# Nanobody replacements at the interface with a Bacillota PPC domain-containing protein

The target is a PPC domain-containing protein from Bacillota.

Target sequence: MQRLFFTISATESEIISCKDSYLQKQFDKYTFQSYDDYIVKNIKYDHFRAARSICAAAKGGTMEYRRFDNTIIARIDKGEEILEQVKAIALQENIKLASVQALGAVNHFIAGVFKTDEKKYYSNTFDGSFEIVSLTGTINTMNDEFYCHLHMSAGDDKGHVFGGHLNEATVSATCEMVIQIIGGKVDRYFDEEIGLNLFRF

Starting nanobody, numbered sequentially along the chain: EVQLVESGGGLVQPGGSLRLSCAASGRTSDIHAMGWFRQAPGQEREFVALIGWSRGKTDYSDSAKGRFTISRDNAKNTVYLQMNSLKPEDTGVYFCAASLNYMPNFGYWGQGTQVTVSS

This is the structural model for those sequences.
Amino acid sequence: MQRLFFTISATESEIISCKDSYLQKQFDKYTFQSYDDYIVKNIKYDHFRAARSICAAAKGGTMEYRRFDNTIIARIDKGEEILEQVKAIALQENIKLASVQALGAVNHFIAGVFKTDEKKYYSNTFDGSFEIVSLTGTINTMNDEFYCHLHMSAGDDKGHVFGGHLNEATVSATCEMVIQIIGGKVDRYFDEEIGLNLFRF
Amino acid sequence: EVQLVESGGGLVQPGGSLRLSCAASGRTSDIHAMGWFRQAPGQEREFVALIGWSRGKTDYSDSAKGRFTISRDNAKNTVYLQMNSLKPEDTGVYFCAASLNYMPNFGYWGQGTQVTVSS
Repeated sequence: MQRLFFTISATESEIISCKDSYLQKQFDKYTFQSYDDYIVKNIKYDHFRAARSICAAAKGGTMEYRRFDNTIIARIDKGEEILEQVKAIALQENIKLASVQALGAVNHFIAGVFKTDEKKYYSNTFDGSFEIVSLTGTINTMNDEFYCHLHMSAGDDKGHVFGGHLNEATVSATCEMVIQIIGGKVDRYFDEEIGLNLFRF
Repeated sequence: EVQLVESGGGLVQPGGSLRLSCAASGRTSDIHAMGWFRQAPGQEREFVALIGWSRGKTDYSDSAKGRFTISRDNAKNTVYLQMNSLKPEDTGVYFCAASLNYMPNFGYWGQGTQVTVSS
């Protein structure tokens, strides 16, 4: 019997909240370990994402999208994490190269900046009520694996705007996203001189 | 947060072999690649090898090709670097690194393990 493991992008609390009998049965089918023993270390992202998608469909769905030729229109729902949903769409549609833009509302996000003279990334955590002023980025590959690069700015209830390179964002009402699929592939590589993952042409 | 712990370094004669290990723990769900870098005394850290987390595609520096092999054990969240035909110029501190699929670079690094190749 082949043992399957999931690598997960969701937090342990998100996994626990979607543990109805169906999802638990799918995990038991793929491993002989208890649900708690393998949540983070032994679950591969692809298998967990597939089980989570089946769970969402059984509960009446959450994030939804529709494809129109090379354009995807998506609605990301309250409580969902934006990068996780971008990855889910990209894997489902086998996207290798695309542009991403979105707007909406978030109550939590982590964004930061790379300081080139230190070759070090600095991030900040924002909790509150925010309107997404801009979210832009790309979907690419690095070493044939999914890779995304998103920047976001969001404004608070006093007109202050915060942002940078986006690590995560939790939707507080809704997020409207457009993904423009580009034919072809642009891979990335780590550039030692700059200290960043750059496009390779 | 991801923690990386290297092991397997040591002293070896030219022509010898070592196998390095790197165990990843913590929030590993978004790792898309892991790799090895090295730093010789007085030099900048340099790339050695990279392996994709899901599909296992490998990439090597010119100095590593044909002598070093990167591999992984997904069940243990561990990557390995098998180093054969070691030369004195391979001497240095070897660092494990992890790249997350939404971060701008290799965001997580181990403490390093010393490899010394001398007769």

All structures and binding effects described here are computed predictions, and none is an experimental measurement.

## Step 1: p.Ser99Gln and p.Asn101Leu

Incorporating p.Ser99Gln and p.Asn101Leu into CDR3 is predicted to reduce affinity. In the starting nanobody, the initial working design, Ser99 only grazes target Asn197, while Asn101 rests on target Phe146 and bonds backbone to backbone with Cys148. The variant cannot be placed reliably on the target, so contacts cannot explain the loss.

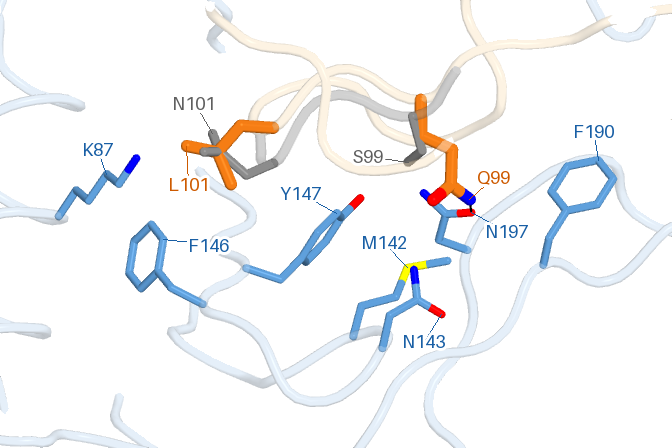
The p.Asn101Leu and p.Ser99Gln sites near target Met142, Phe146 and Asn197, with old side chains gray, new ones orange and target residues blue. These views use one predicted model apiece and draw its polar contacts as dashes; only those that persist from model to model count as bonds in the text.

## Step 2: p.Ser29Phe, p.Trp53His and p.Tyr102His

With p.Ser29Phe, p.Trp53His and p.Tyr102His, modelled binding worsens. Ser29 in CDR1 and Trp53 in CDR2 have only marginal contacts, whereas Tyr102 in CDR3 lies against target Leu83 and Asn167. The smaller, more polar histidine may cover that surface less well, although the variant's position is too uncertain to tell.

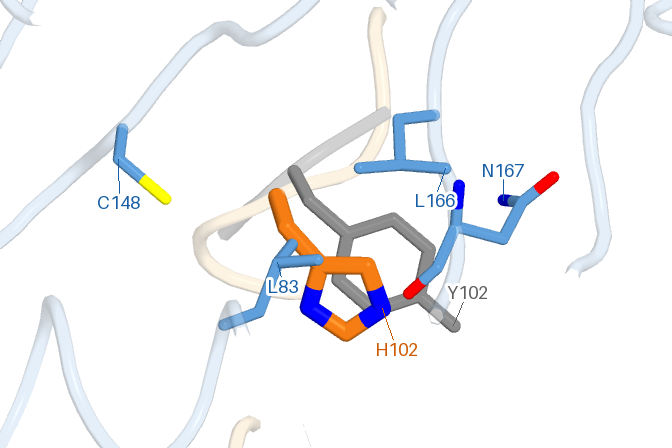
The p.Tyr102His site with target Leu83, Cys148 and Asn167.

## Step 3: p.Leu50Tyr and p.Tyr102Phe

Pairing p.Leu50Tyr with p.Tyr102Phe probably gives a worse binder, by prediction. Tyrosine adds bulk where CDR2 brushes target Asn143, and phenylalanine removes the hydroxyl from the ring beside target Leu83. No dependable complex emerges, leaving the cause open.

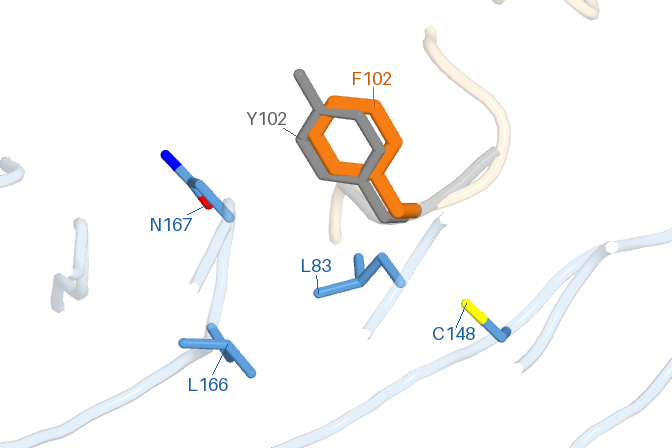
The p.Tyr102Phe site with target Leu83, Cys148 and Asn167.

## Step 4: p.Ser99Lys, p.Asn101Met and p.Met103His

With p.Ser99Lys, p.Asn101Met and p.Met103His in place, the target is predicted to be engaged less well than by the working design. These CDR3 replacements put a charge near target Asn197, alter the side chain against Phe146 and remove the flexible methionine lying on Tyr121. Placement is again unreliable, and the starting nanobody remains the working design.

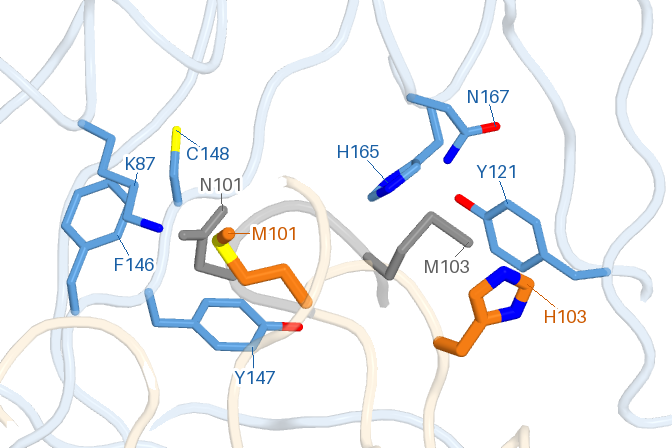
The p.Asn101Met and p.Met103His sites with target Tyr121, Phe146 and Tyr147.

## Step 5: p.His32Asn, p.Ala33Gln and p.Ser99Gln

Compared with the working design, p.His32Asn, p.Ala33Gln and p.Ser99Gln are predicted to enhance affinity greatly. In CDR1, His32 lay against target Met142, Glu145 and Tyr147. In a shifted pose, Asn32 keeps the Met142 contact and hydrogen-bonds to the target backbone at Met142 and Phe146. Gln33 touches and bonds to target Asn143, where alanine had no steady partner, and Gln99 reaches target Met142 and bonds to Asn197.

Amides both donate and accept hydrogen bonds, which plausibly suits this polar surface. The gain belongs to the combination, since Gln99 also features in the unfavorable step 1. All three replacements enter the working design.

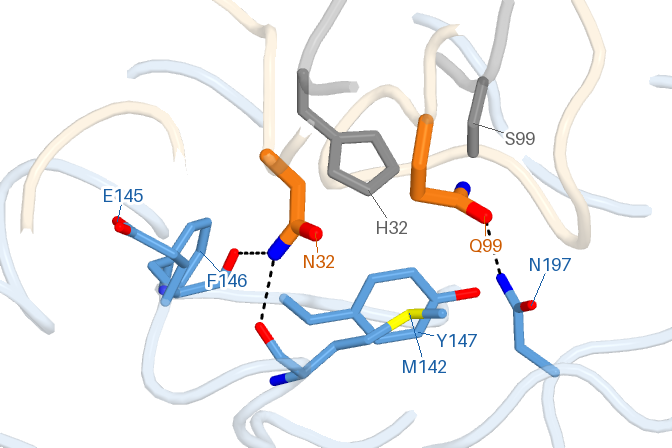
The p.His32Asn and p.Ser99Gln sites with target Met142, Phe146 and Asn197.

## Step 6: p.Asn32Met and p.Asn105Thr

Introducing p.Asn32Met and p.Asn105Thr is expected to reduce affinity sharply. Met32 touches target Met142, Glu145 and Tyr147, much as histidine did, but cannot reproduce asparagine's bonds to the target backbone. In CDR3, Thr105 keeps the bond to the backbone of target Gly195 while trading Phe190 for Phe114 and Leu196. The pose shifts, and binder Gln33 and Gln99 lose packing, suggesting that the new nonpolar contacts do not make up for the disturbed amide network.

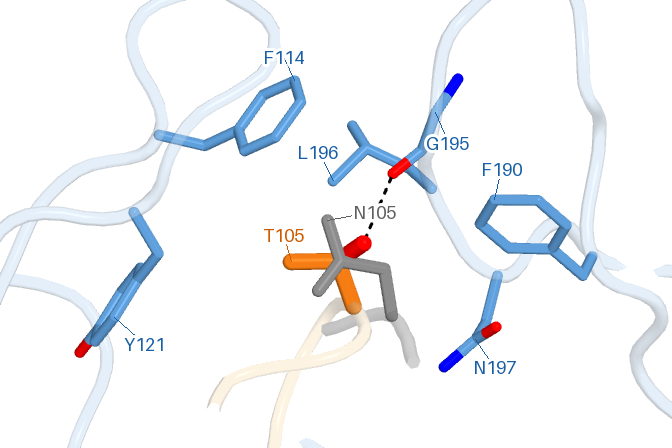
The p.Asn105Thr site with target Phe114, Phe190, Gly195 and Leu196.

## Step 7: p.Asp30Glu and p.Pro104Ser

For p.Asp30Glu with p.Pro104Ser, computed binding worsens greatly. Asp30 in CDR1 has no steady partner, and the longer glutamate brings its negative charge close to target Glu84. Pro104 in CDR3 fits against target Tyr121, His165 and Leu196. Serine retains the backbone bonds to target Asn197 and adds a bond to His165, but loses that packing. Charge repulsion and removal of the rigid ring may both contribute.

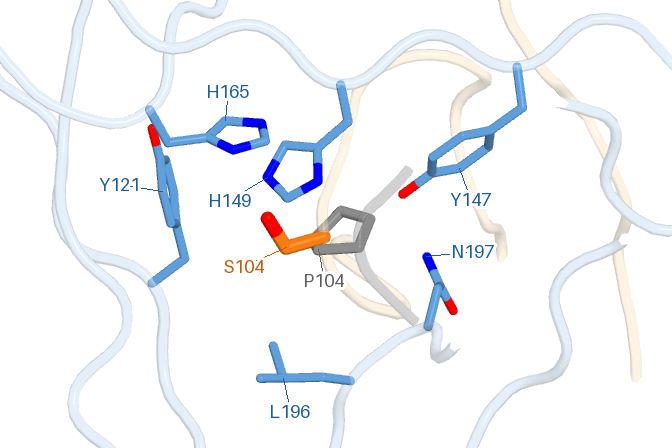
The p.Pro104Ser site with target Tyr121, His165, Leu196 and Asn197.

## Step 8: p.Gln33Arg and p.Asn101Phe

The predictions mark p.Gln33Arg with p.Asn101Phe as a probably worse binder. Arg33 retains the bond to target Asn143 and reaches Met142 and Asn197, while Phe101 extends the contact from target Phe146 to Leu83, Lys87 and Cys148. However, the pose moves, Asn32 loses its bond to the target Met142 backbone, and Gln99 leaves that residue. The larger side chains appear to gain contacts at their neighbors' expense.

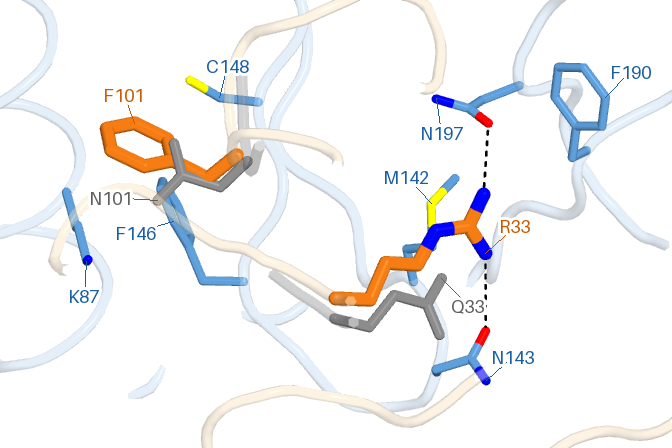
The p.Asn101Phe and p.Gln33Arg sites with target Lys87, Met142, Asn143 and Phe146.

## Step 9: p.Arg55Gly, p.Asn101Leu and p.Met103Gln

Carrying p.Arg55Gly, p.Asn101Leu and p.Met103Gln, the nanobody is predicted to engage the target far less well. Glycine strips CDR2 of Arg55's salt bridge to target Asp144 and its packing on Asp144 and Glu145. Gln103 loses methionine's contact with target Tyr121 and the backbone bond to Asn197. Leu101 adds target Lys87 to the Phe146 contact but gives up the Cys148 backbone bond. The pose shifts; the lost charge pair and Tyr121 packing are plausible causes, though neither is isolated.

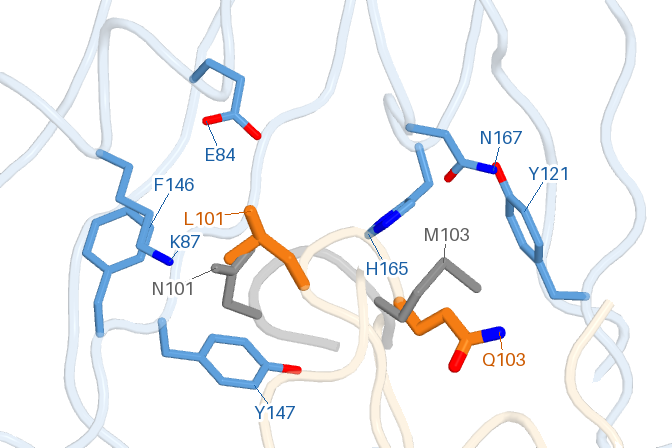
The p.Met103Gln and p.Asn101Leu sites with target Lys87, Tyr121 and Phe146.

## Step 10: p.Asp30Arg and p.Asn101Leu

Relative to the working design, p.Asp30Arg and p.Asn101Leu are predicted to enhance affinity. Where aspartate had no steady partner, Arg30 forms a salt bridge with target Glu168 and hydrogen-bonds to the side chain and backbone of Asn167. Leu101 lies against target Lys87 and Phe146, again without the Cys148 bond. As the pose adjusts, Gln33 takes over from Asn32 in bonding to the target Met142 backbone.

A positive charge plausibly suits the acidic patch that Glu30 approached in step 7. Leu101 also occurs in the unfavorable steps 1 and 9, so its own contribution is uncertain. Both replacements join the working design.

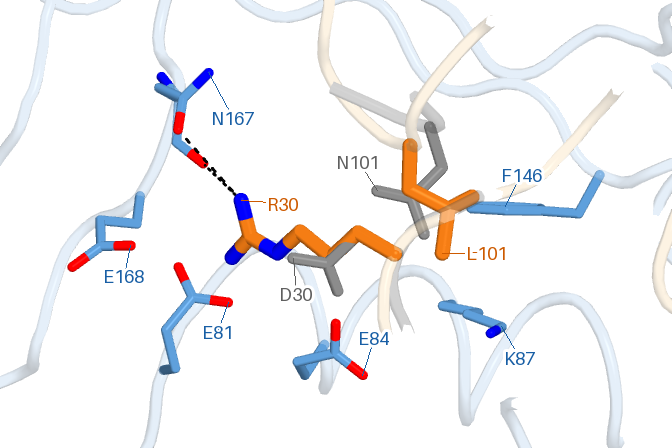
The superimposed p.Asn101Leu and p.Asp30Arg sites with target Lys87, Phe146, Asn167 and Glu168.

## Step 11: p.Leu101Glu and p.Phe106Asp

Incorporating p.Leu101Glu and p.Phe106Asp is predicted to cut affinity severely. Leu101 covers target Lys87 and Phe146, and Phe106, also in CDR3, covers target Met142 and Phe190. The variant has no reliable pose. A likely explanation is the cost of stripping water from carboxylates placed against largely nonpolar surfaces.

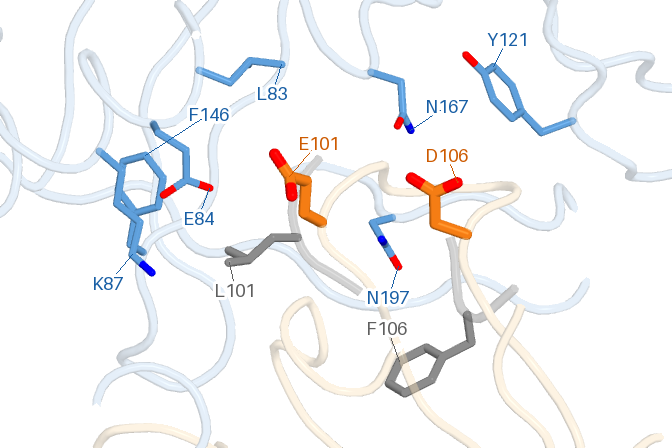
The superimposed p.Leu101Glu and p.Phe106Asp sites with target Lys87, Tyr121 and Phe146.

## Step 12: p.Asn32Trp and p.Gly56Trp

Under p.Asn32Trp and p.Gly56Trp, modelled binding deteriorates sharply. Trp32 preserves the bond to the target Phe146 backbone, and Trp56 in CDR2 finds no steady partner where glycine skimmed target Glu145. Binder Gln33 and Arg55 lose their packing on Glu145, and Arg55 also on Asp144. The bulky rings may unsettle these neighbors, although new contacts elsewhere leave the size of the loss only partly explained.

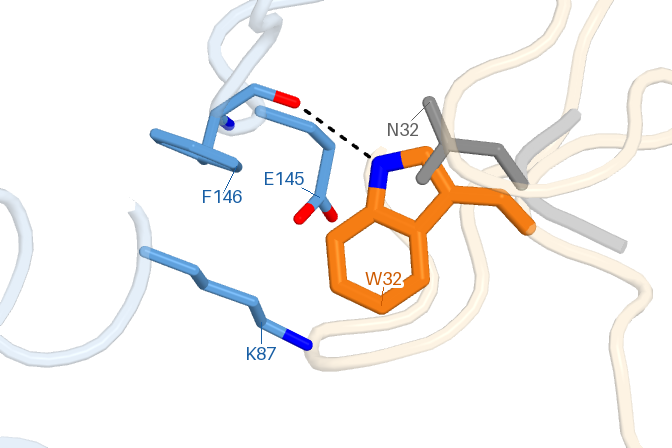
The p.Asn32Trp site with target Lys87, Glu145 and Phe146.

## Step 13: p.Gln33Arg and p.Leu101Phe

Together, p.Gln33Arg and p.Leu101Phe probably make a far worse binder, according to the predictions. Phe101 again broadens its contact to target Leu83 and Cys148. Arg33 keeps the bond to target Asn143 but loses glutamine's bond to the Met142 backbone and its contact with Glu145. The pose shifts, and framework Phe37 and Arg45 disengage from target Glu192. As in step 8, the bulkier pair seems to displace other contacts, and the two effects cannot be separated.

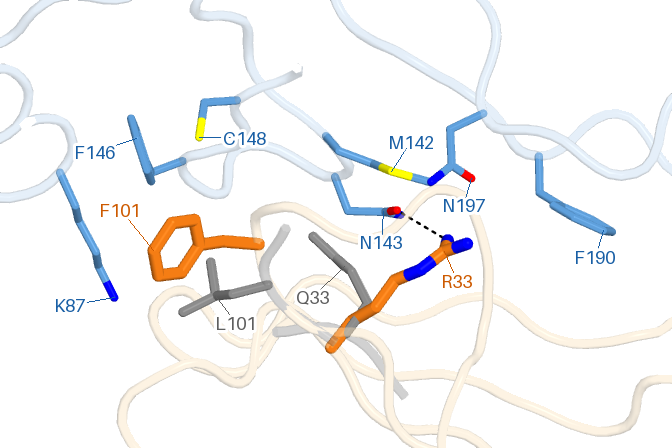
The p.Leu101Phe and p.Gln33Arg sites with target Lys87, Met142, Asn143 and Cys148.

## Step 14: p.Gly52Tyr and p.Asn105Ile

With p.Gly52Tyr and p.Asn105Ile in place, predicted engagement falls far below that of the working design. Tyr52 in CDR2 lies against target Met142 and Asn143, where glycine made little contact. Ile105 reaches target Phe114, Tyr121 and Leu196 but loses the Phe190 contact and cannot bond to the Gly195 backbone. The nanobody moves, and Arg30, Asn32 and Gln33 all lose bonds to the target backbone, which probably outweighs the added packing.

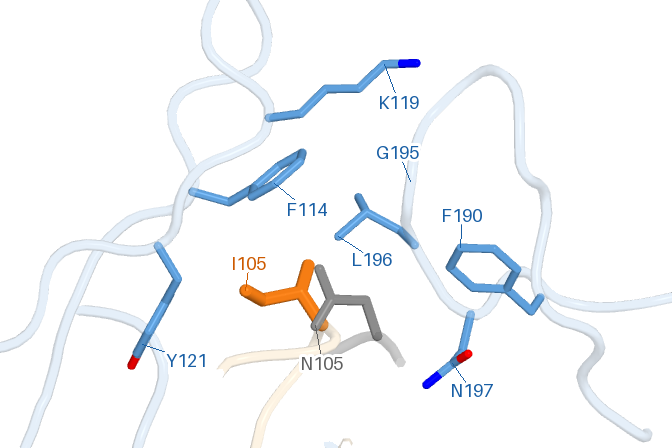
The p.Asn105Ile site with target Phe114, Tyr121, Phe190 and Gly195.

## Step 15: p.Ile51Leu, p.Ser54Tyr and p.Gly56Ala

Compared with the working design, p.Ile51Leu, p.Ser54Tyr and p.Gly56Ala are predicted to leave affinity about the same. In CDR2, positions 51 and 56 remain at the fringe of target Asn143 and Glu145, respectively. Tyr54 adds packing on target Glu145 and keeps serine's bond to it. That bond comes from the binder's backbone, which may explain the tolerance. The replacements are not retained.

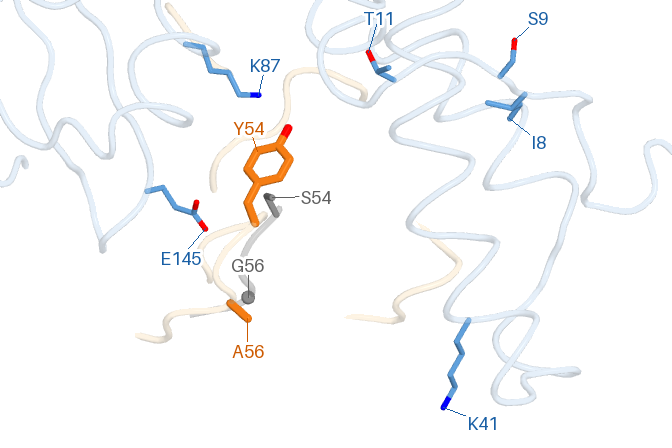
The p.Ser54Tyr and p.Gly56Ala sites with target Ile8, Ser9 and Glu145.

## Step 16: p.Ser54Asp, p.Arg55Gln and p.Gln99Leu

Adding p.Ser54Asp, p.Arg55Gln and p.Gln99Leu is expected to reduce affinity. Asp54 keeps the backbone bond but sets a negative charge beside target Glu145. Gln55 loses arginine's contacts with target Asp144, although binder Lys57 picks up a salt bridge there. Leu99 exchanges target Tyr147 for Met142. A more negative CDR2 plausibly suits this acidic stretch poorly.

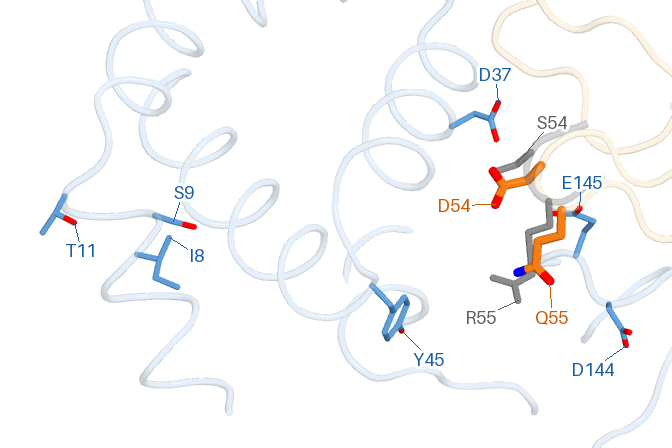
The p.Arg55Gln and p.Ser54Asp sites with target Asp144 and Glu145.

## Step 17: p.Arg30Tyr, p.Ile31Val and p.Tyr102Phe

For p.Arg30Tyr, p.Ile31Val and p.Tyr102Phe, computed binding worsens greatly. Tyr30 forfeits arginine's interactions with target Asn167 and Glu168, while position 31 lacks a steady partner either way. Phe102 still lies on target Leu83 and Cys148 but loses tyrosine's hydrogen bond and packing with Glu84. Losing polar partners for both target glutamates is the likely cause.

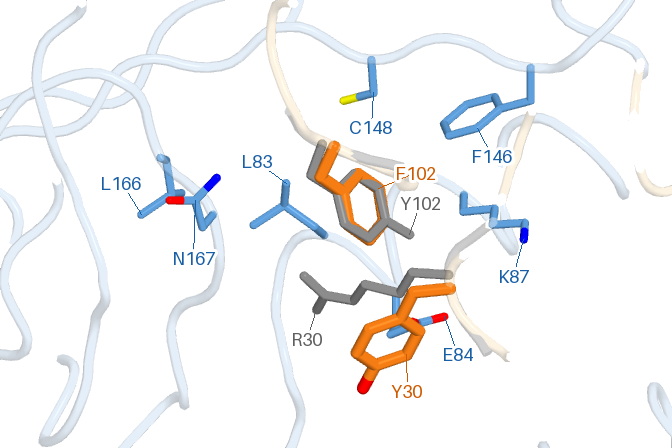
The p.Tyr102Phe and p.Arg30Tyr sites with target Leu83, Glu84, Cys148 and Asn167.

## The resulting design

The best design is the one from step 10, carrying p.Asp30Arg, p.His32Asn, p.Ala33Gln, p.Ser99Gln and p.Asn101Leu. It is predicted to bind far better than the starting nanobody, with a confidently modelled interface.

Final sequence: EVQLVESGGGLVQPGGSLRLSCAASGRTSRINQMGWFRQAPGQEREFVALIGWSRGKTDYSDSAKGRFTISRDNAKNTVYLQMNSLKPEDTGVYFCAAQLLYMPNFGYWGQGTQVTVSS

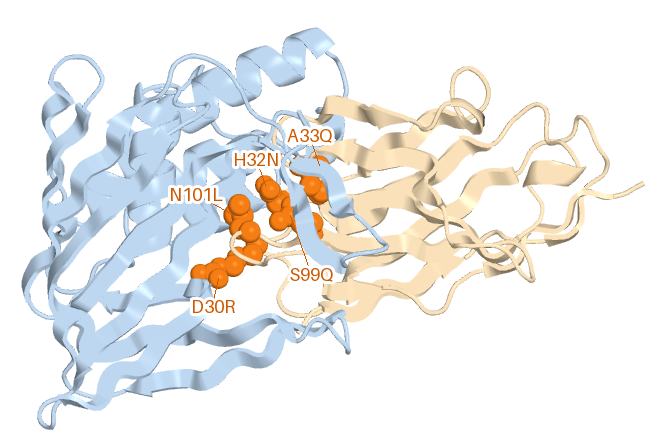
The whole final complex, with the target pale blue, the binder pale orange and side chains that differ from the start as orange spheres.

## What the predictions favor

Because every step combines replacements, preferences at single positions are inferences. In CDR1, the predictions favor a long, positive side chain at position 30, facing target Asn167 and Glu168, and amides at 32 and 33 that bond to the target's Met142–Phe146 stretch. In CDR2, they favor Arg55 against target Asp144 and backbone bonds to Glu145, with some latitude at positions 51, 54 and 56.

In CDR3, the favored set has Gln99 on target Tyr147, a medium-sized Leu101 on Phe146, and Tyr102 with its ring on Leu83 and its hydroxyl toward Glu84. Met103 and Pro104 cover target Tyr121, Asn105 bonds to the Gly195 backbone, and Phe106 covers Met142 and Phe190. Framework Phe37 and Arg45 complete the interface at target Glu192.

The predictions disfavor acidic binder residues near target Glu84 or Glu145 or on the nonpolar patches under CDR3. They also disfavor bulky combinations that add local packing while costing the surrounding loops their hydrogen bonds and contacts.